Antibody Fv variants against a DUF551 domain-containing protein

The target was a DUF551 domain-containing protein from Morganellaceae: MSQWIKYSEQKPEKEGVYLWRMDSKTVDGEKVIARKRMRTRGAGHQSVLSPEFDYWDGYKLHVPEGLEWMEDDKTKPEIDFTGCDDISKCPFCQKTPLLHAYSPFVLPSPRGLNTFNLKCCAWNGSPTYNDPRELIKRWNNAVSK

The starting Fv, with its heavy and light chains each numbered sequentially, was: VH: QVQLQESGPGLVKPSETLSLTCTVSGFSGFPNLIHWVRQAPGKGLEWLGVILGKELTNYNTPFTSRLTISVDTSKNQFSLKLSSVTAADTAVYYCARANMSIIEHWGQGTLVTVSS VL: EIVLTQSPDFQSVTPKEKVTITCRASQSVGSNLHWYQQKPDQSPKLLIKHASTLVSGIPSRFSGSGSGTDFTLTINSLEAEDAATYYCQQSNDDPWTFGQGTKLEIK

Here is the predicted structure of the unmutated complex.
């Protein structure tokens, strides 16, 4: 009977892999669930224990709004993010698009699979890709000359 | 002075495929970010989808099974195909070029009527 | 999907009066809300981008305000040429959506 914990109220105290949950932007009322690492990173002049999907803006460390977590439940599917770090910058705003994962573990999912999109100033794609490496490949090709 | 011009048949029979072309001129940069929007007679605007650069597309949910947006980059020419049309698909169809999240240039639009 | 609701649907207005059109989003769109003018048998024309930024070449009598869920387009000292349908549009989330439109007629 694992319980989801609000990150704003309590954070994981150790490095490791946890289950994370946040609201889906594509399926109303649904949550996206993913396995992601808590790891120590630099943030200004400090070392901080933080999720691997955090964002450092040069002044503050950010995590998604409404983020929840729990100890890893090995019965839940794991999302593999190997090879998802070479994303070409957006040619309009010059920022790297955010890779957003939508992983409804509550069955039946409409697709039964994790879905992904990239989000930036010019692009907020539908989460129709099941393999984030394919999405990234298509993005990189689409914005290359 | 970016210009967009839609072209294609003005009349399509039910169950057939609506096929339109949008030609973009006056823009030398890459990539193009082209949206398609339609407007039924006397009704509001409906976003259909978008293509970025060479091949990346995103479609509005009701159209994902029927809509194809493509590009011929050598001609700077974009295509819209909507299969299995009905009278509900009668509309003025616009192609439009965006910069980031803003549609800056619209084509003049082309009316497509779906009728027996 | 984000629903944009405009108010009013229709308004008949006297020249030189001030006109206010509202757009309410079903969830926050930040400042990713844009306003278009569409005259009969013409393509839409961008007036205001990012809630409040006036597009080059648009008369200064047009202005926009708001953020989040509540937005306003204002036309100060309405002119006869402003008779048109006005749409708000959000680009915060896919699918991009438009308000249902506000038709302005001039007396």
């Amino acid at each position: 009977m694992s319980q989801w914990i609000k990150y704003s109220e309590q954070k994981p105290e150790k490095e490791g892999v946890y289950l994370w949950r946040m609201d889906s932007k594509t399926v109303d009322g649904e949550k996206v669930i993913a396995r992601k690492r808590m790891r120590t990173r630099g943030a200004g002049h400090q070392s901080v224990l933080s999720p691997e999907f955090d964002y450092w803006d040069g002044y503050k460390l950010h995590v998604p709004e409404g983020l929840e977590w729990m100890e890893d439940d090995k019965t839940k599917p794991e999302i593999d993010f190997t090879g998802c770090d070479d994303i070409s910058k957006c040619p309009f705003c010059q920022k790297t698009p955010l890779l957003h994962a939508y992983s409804p573990f509550v069955l039946p999912s409409p697709r039964g699979l994790n879905t992904f999109n990239l989000k930036c100033c010019a692009w907020n794609g539908s989460p129709t890709y099941n393999d984030p490496r394919e999405l990234i490949k298509r993005w990189n090709n689409a914005v290359s000359k | 002075q970016v210009q967009l011009q839609e072209s294609g048949p003005g009349l399509v029979k039910p169950s057939e495929t609506l096929s339109l072309t949008c030609t973009v001129s006056g823009f030398s940069g890459f990539p193009n970010l082209i949206h398609w929007v339609r407007q039924a007679p006397g009704k509001g605007l409906e976003w259909l989808g978008v293509i970025l650069g060479k091949e990346l597309t995103n479609y509005n949910t009701p159209f994902t099974s029927r809509l194809t947006i493509s590009v011929d980059t050598s001609k700077n020419q974009f295509s819209l195909k909507l299969s299995s049309v009905t009278a509900a698909d009668t509309a003025v169809y616009y192609c439009a070029r965006a910069n980031m999240s803003i549609i800056e240039h619209w084509g003049q639009g082309t009316l497509v009527t779906v009728s027996s | 999907e984000i629903v944009l609701t405009q108010s009013p649907d229709f308004q008949s207005v006297t020249p030189k009066e001030k006109v206010t059109i509202t757009c309410r989003a079903s969830q926050s769109v930040g400042s990713n809300l844009h306003w278009y003018q569409q005259k009969p048998d013409q393509s839409p024309k961008l007036l205001i981008k990012h809630a409040s930024t006036l597009v080059s070449g648009i008369p200064s009598r047009f202005s926009g305000s708001g953020s989040g869920t509540d937005f306003t387009l204002t036309i100060n000292s309405l002119e006869a040429e402003d008779a048109a349908t006005y749409y708000c549009q959000q680009s915060n989330d896919d699918p991009w959506t438009f308000g249902q439109g506000t038709k302005l007629e001039i007396k």

All structures and effects came from comparing computed models of the interface, and none was measured.

For the variant combining heavy p.Phe30Asp and p.Met100Leu, binding was expected to be far weaker than that of the starting design, which remained the current lead. Heavy Phe30 had rested against target Val143, Ser144 and Lys145, and heavy Met100 against target Phe92 and Cys121. The variant could not be placed reliably on the target, and the two changes could not be judged separately.

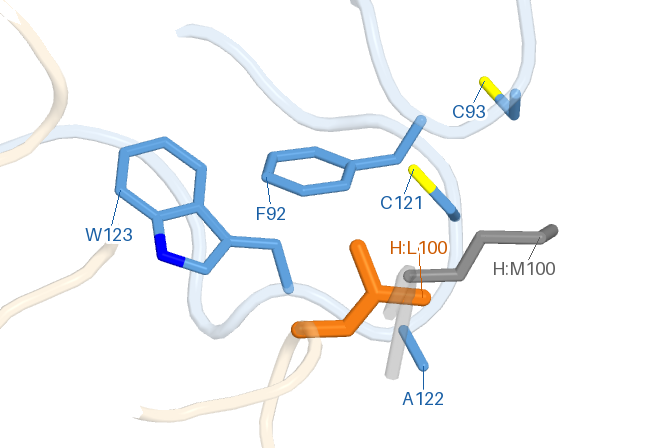
Heavy p.Met100Leu is shown near target Phe92 and Cys121, with the old side chain gray, the new one orange and target residues blue. Throughout, dashed lines are the polar contacts of just the one model drawn; the description keeps to bonds found in a majority of the models.

With heavy p.Phe30Leu, predicted binding was essentially unaffected, and the change was not kept. Leucine moved from the target's C-terminal residues to its Pro91 and Phe92, while heavy Leu52 lost target Val143. One hydrophobic contact may have compensated for another.

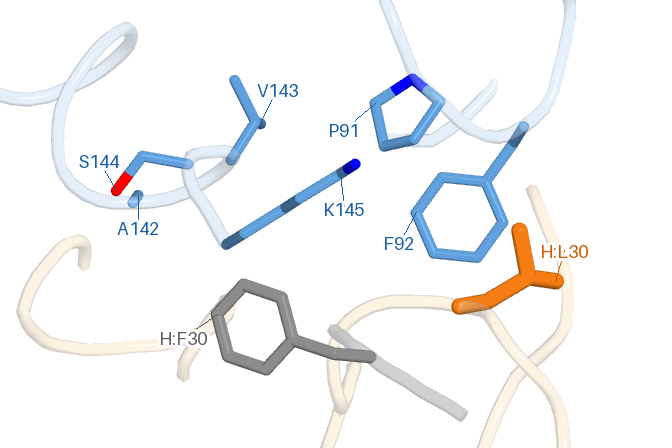
Heavy p.Phe30Leu is shown with target Pro91, Phe92 and Val143 to Lys145.

Heavy p.Asn58Asp and p.Met100Val, together with light p.Asp93Gln and p.Asp94His, seemed to help modelled binding. In CDR-H2, Asp58 gave up a hydrogen bond to the target Asn124 backbone but bonded to the side chain of target Ser126 as well as its backbone. Heavy Val100 added target Ala122, while heavy Leu33 lost that residue and heavy Leu52 lost target Val143. The CDR-L3 aspartates had only grazed the target, whereas light Gln93 met target Asn124, and light His94 lay along target Trp123 to Gly125 with a backbone hydrogen bond to Asn124. Fuller engagement of this loop plausibly explained the gain, though no change was isolated. All four entered the current lead.

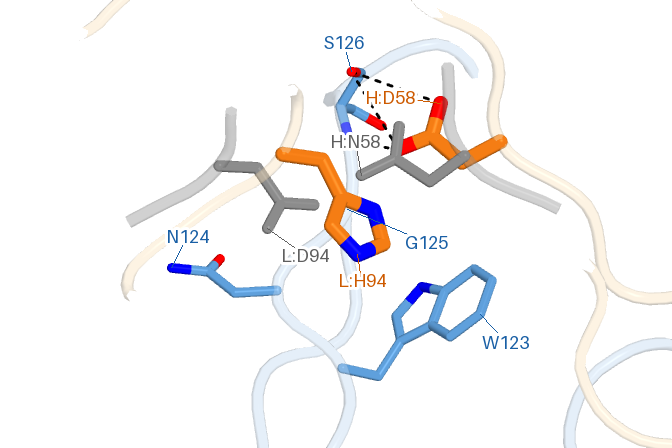
Heavy p.Asn58Asp and light p.Asp94His are shown with target Trp123 to Ser126.

For heavy p.Asp58Leu with p.Tyr59Met, binding was expected to be much weaker than the current lead's. No dependable complex emerged. Leucine could not reproduce the aspartate's hydrogen bonds to target Ser126, a likely cost, although replacing heavy Tyr59, which had only brushed that serine, might also have mattered.

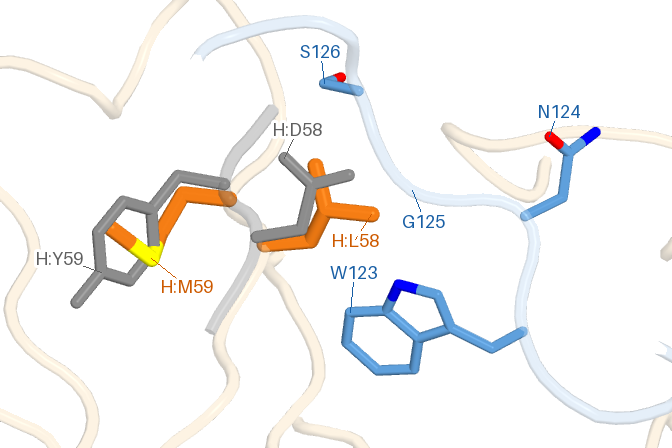
Heavy p.Asp58Leu and p.Tyr59Met are shown with target Trp123 to Ser126.

With heavy p.Val100Met and p.Ser101Asn, predicted binding improved. The restored CDR-H3 methionine kept target Phe92 and Cys121 and exchanged target Ala122 for Cys93, a nonpolar setting suited to its flexible side chain. Heavy Asn101 formed a backbone-to-backbone hydrogen bond with target Cys121, which serine had scarcely reached. Heavy Lys54 gained a similar bond with target Ala142, and heavy Leu52 gained contact with target Phe92 and Val143. Both changes were carried forward, their separate contributions unresolved.

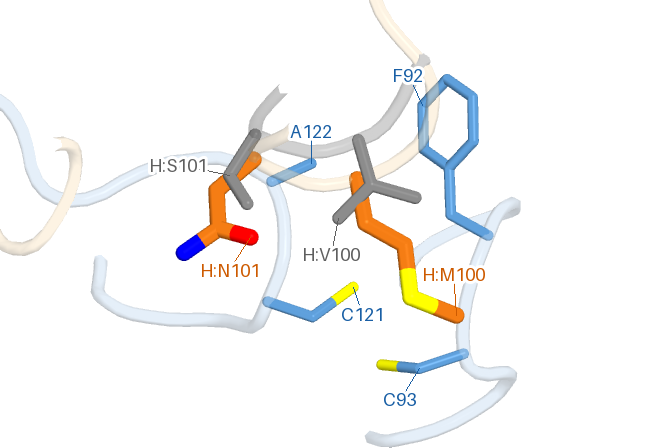
Heavy p.Val100Met and p.Ser101Asn are shown with target Phe92, Cys93 and Cys121.

Heavy p.Pro31Val and p.Met100Gly, with light p.Gln93Asp and p.His94Ser, seemed to hurt computed binding severely. Heavy Val31 retained target Pro91 and Phe92 and added Val143, but heavy Phe30 lost target Val143 and Ser144. Glycine left the methionine's patch nearly uncovered, and both light residues largely withdrew from target Asn124. These losses probably outweighed the valine's added contact.

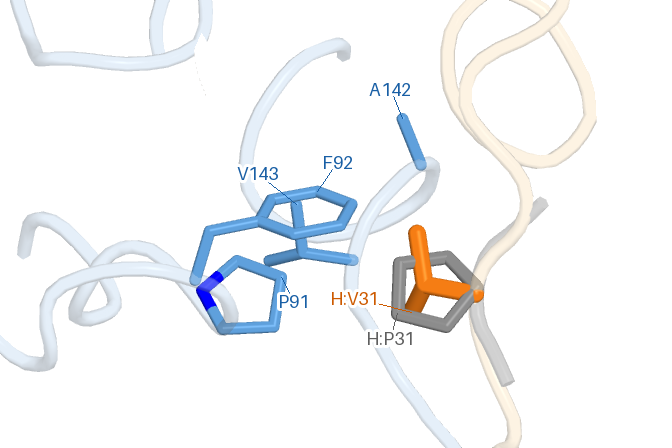
Heavy p.Pro31Val is shown with target Pro91, Phe92 and Val143.

For heavy p.Leu52Asp with p.Asp58Asn, expected binding fell far below the current lead's. The Fv had no well-defined placement. Heavy Leu52 had sat among target Phe92, Trp123, Trp139 and Val143, where burying a carboxylate would be costly. This seemed the likelier cause, since the starting design had accommodated heavy Asn58.

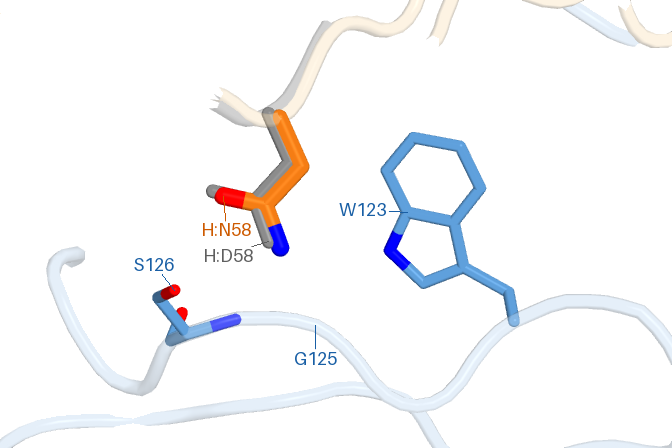
Heavy p.Asp58Asn is shown overlaid on the earlier design's pose, with target Trp123, Gly125 and Ser126.

With heavy p.Asp58Ile alone, predicted binding suffered greatly. Isoleucine still touched target Trp123 and Gly125 but lost every interaction with Ser126, and heavy Lys54 lost its backbone bond to target Ala142. New contacts from heavy Leu33 and Leu56 did not compensate, suggesting that this position needed a hydrogen-bonding side chain.

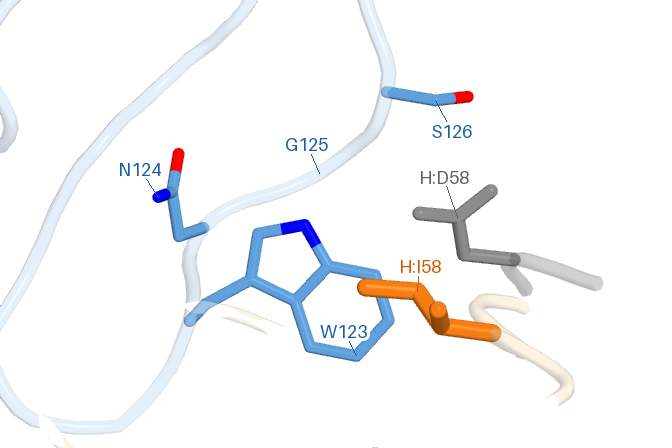
Heavy p.Asp58Ile is shown with target Trp123 to Ser126.

Heavy p.Leu56Asp appeared to do major harm to modelled binding. Leucine had lain against target Trp123 and Trp139, and the variant gave no trustworthy arrangement. A small, charged side chain was presumably a poor partner for the two indole rings.

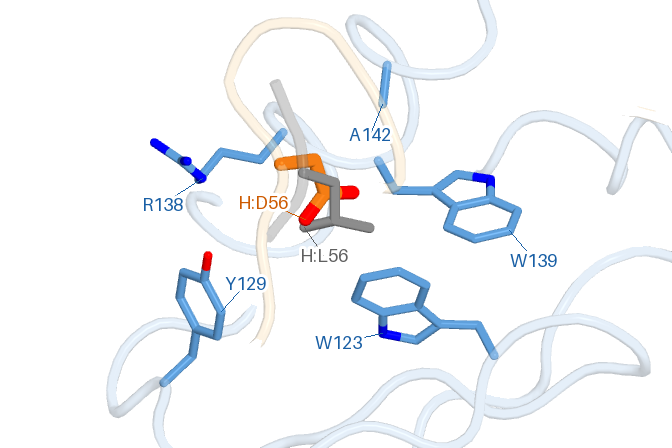
Heavy p.Leu56Asp is shown overlaid on the earlier design's pose, with target Trp123 and Trp139.

For heavy p.Gly53Leu, binding was expected to be far weaker than the current lead's. Glycine had only skimmed target Ala142, and the variant's position was uncertain, so contacts did not explain the result. Glycine may have favored a CDR-H2 backbone shape that other residues adopt less readily.

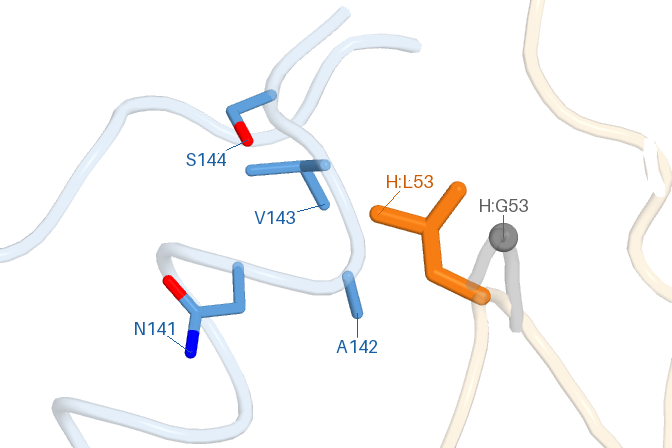
Heavy p.Gly53Leu is shown overlaid on the earlier design's pose, with target Asn141 to Ser144.

With heavy p.Glu55Gly, predicted binding improved, and the variant became the current lead. Glutamate had contacted and hydrogen-bonded to target Asn141, whereas glycine made only marginal contact with target Ala142. The contacts thus did not account for the gain, which might have reflected greater backbone freedom in CDR-H2.

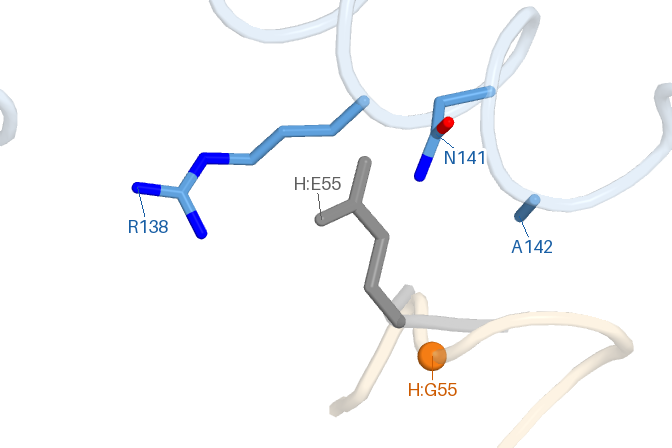
Heavy p.Glu55Gly is shown with target Arg138, Asn141 and Ala142.

Heavy p.Phe30Gln, p.Val50Leu, p.Gly53Tyr and p.Asn101Val together seemed to hurt computed binding badly. Among the residues replaced, heavy Phe30 had covered the target's C-terminus, heavy Val50 had met target Trp123 and heavy Asn101 had bonded to target Cys121. No reliable structure was obtained. Loss of heavy Gly53 was one plausible cause among the four.

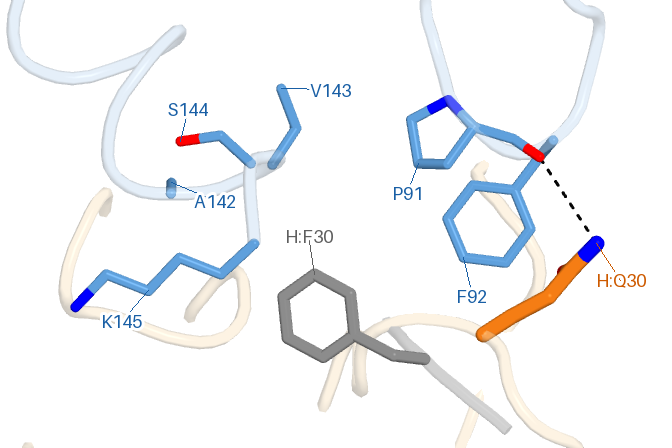
Heavy p.Phe30Gln is shown with target Pro91, Phe92 and Val143 to Lys145.

For heavy p.Lys54Tyr, much weaker binding was expected than for the current lead. Lysine had hydrogen-bonded to target Ser144 and to the backbones of target Ala142, Ser144 and Lys145. The variant could not be positioned with confidence. A flexible, positive side chain probably suited the exposed carbonyls at this helix end better than a rigid ring.

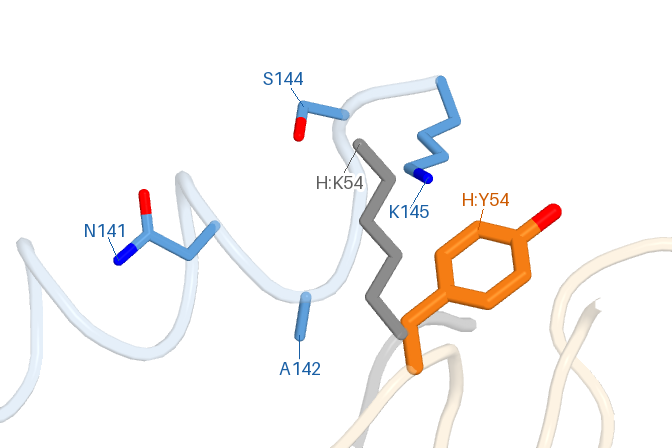
Heavy p.Lys54Tyr is shown with target Ala142, Ser144 and Lys145.

With heavy p.Phe30Ile, p.Gly55Val and p.Met100Gly plus light p.His94Ser, predicted binding suffered heavily. The binding geometry was unresolved. As in the earlier variant sharing the last two changes, the side chains covering target Phe92, Cys93 and Cys121 and target Trp123 to Gly125 had been cut back. That was a likely cost, though the other two changes could have contributed.

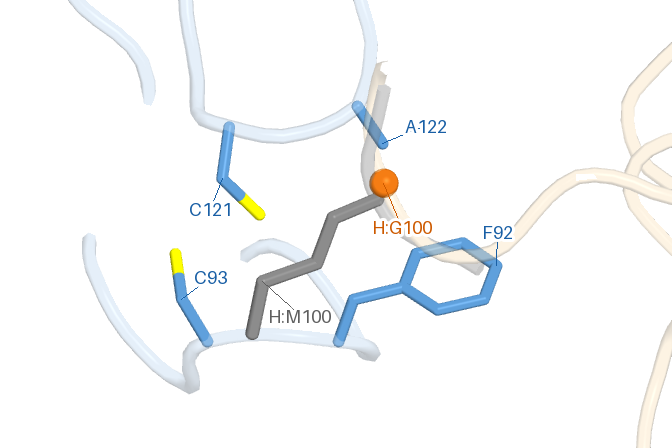
Heavy p.Met100Gly is shown overlaid on the earlier design's pose, with target Phe92, Cys93 and Cys121.

Heavy p.Gly53Arg seemed to weaken modelled binding sharply. No credible complex was found, although glycine had offered little beyond a faint contact with target Ala142. A charged residue fared as poorly as leucine had, hinting that loop geometry mattered more here than polarity.

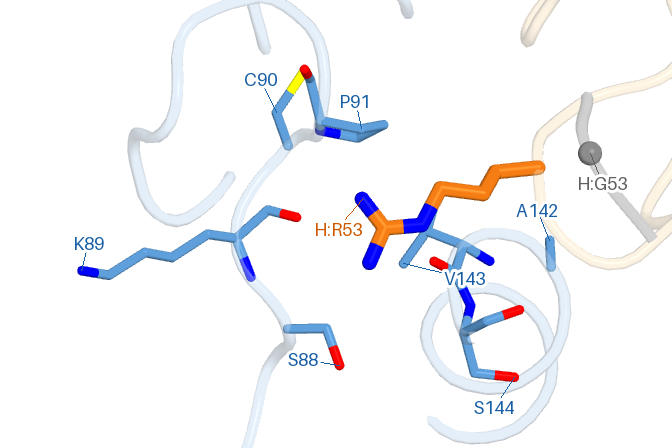
Heavy p.Gly53Arg is shown overlaid on the earlier design's pose, with target Ser88 to Pro91 and Ala142 to Ser144.

For heavy p.Phe30Pro, p.Leu33Asn, p.Leu56Ile and p.Asn101Asp combined, binding was expected to be far weaker than the current lead's. The new contacts could not be established. Heavy Leu33 had bridged target Phe92 and Trp123, a role probably ill suited to polar asparagine, and proline might have distorted CDR-H1. No single change could be held responsible.

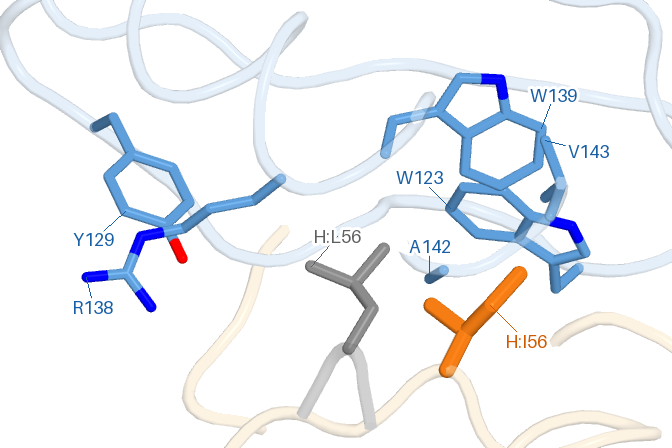
Heavy p.Leu56Ile is shown with target Trp123, Tyr129 and Trp139.

With heavy p.Phe30Asn and p.Gly53Trp, predicted binding suffered, and the current lead was retained. Asparagine left the target's C-terminal residues for its Phe92, while tryptophan, like glycine, hardly met target Ala142. Heavy Leu52 gained target Ala142, but it and heavy Pro31 lost target Phe92, and heavy Lys54 lost its backbone bond to Ala142. A bulky residue could therefore fit at heavy position 53, though the pair of changes apparently unsettled neighboring contacts.

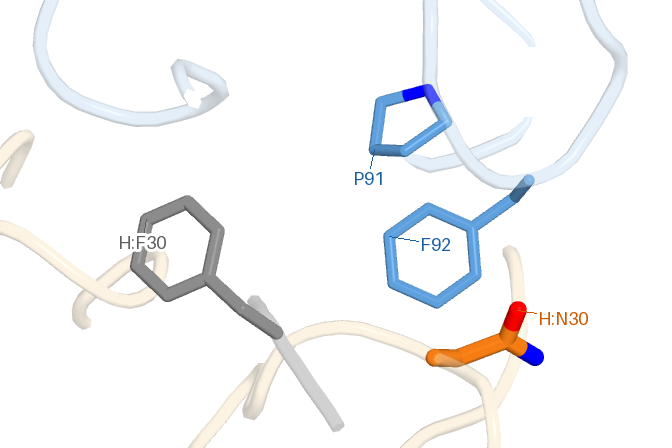
Heavy p.Phe30Asn is shown with target Pro91 and Phe92, the previous binder overlaid on the new pose.

The best design overall carried heavy p.Glu55Gly, p.Asn58Asp and p.Ser101Asn with light p.Asp93Gln and p.Asp94His. Its interface was modelled with confidence, and its predicted binding was far better than the starting design's.

Its sequence was: VH: QVQLQESGPGLVKPSETLSLTCTVSGFSGFPNLIHWVRQAPGKGLEWLGVILGKGLTDYNTPFTSRLTISVDTSKNQFSLKLSSVTAADTAVYYCARANMNIIEHWGQGTLVTVSS VL: EIVLTQSPDFQSVTPKEKVTITCRASQSVGSNLHWYQQKPDQSPKLLIKHASTLVSGIPSRFSGSGSGTDFTLTINSLEAEDAATYYCQQSNQHPWTFGQGTKLEIK

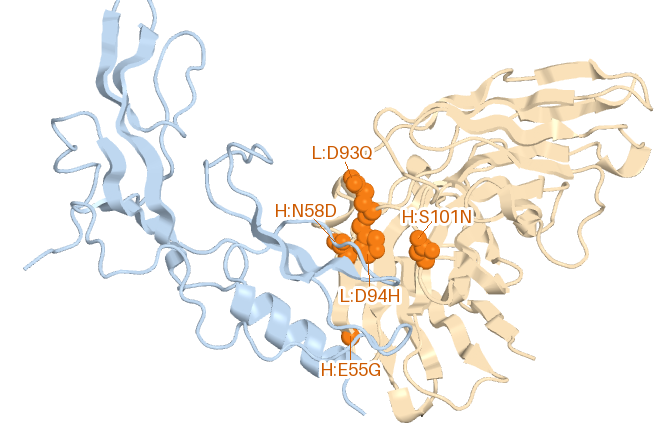
The whole final complex is shown with the target pale blue, the binder pale orange and side chains differing from the start as orange spheres.

Overall, the predictions favored hydrophobic coverage of target Phe92, Trp123 and Trp139 by heavy Pro31, Leu33, Val50, Leu52, Leu56 and Met100, with phenylalanine or leucine at heavy position 30. Around this core they favored hydrogen bonds from heavy Asp58 to target Ser126, from heavy Lys54 to the target's C-terminus, and from the backbone of heavy Asn101 to target Cys121. Light Gln93 and His94 were preferred against target Asn124, although they, like heavy Asn101, were assessed only in combinations. Glycine was favored at heavy positions 53 and 55 despite making little contact. Single changes argued against aspartate at heavy position 56, an aliphatic residue at 58, tyrosine at 54 and large side chains at 53. Combined changes argued, less directly, against a negative charge at heavy position 52 and against cutting back heavy Met100 and light His94 to very small residues.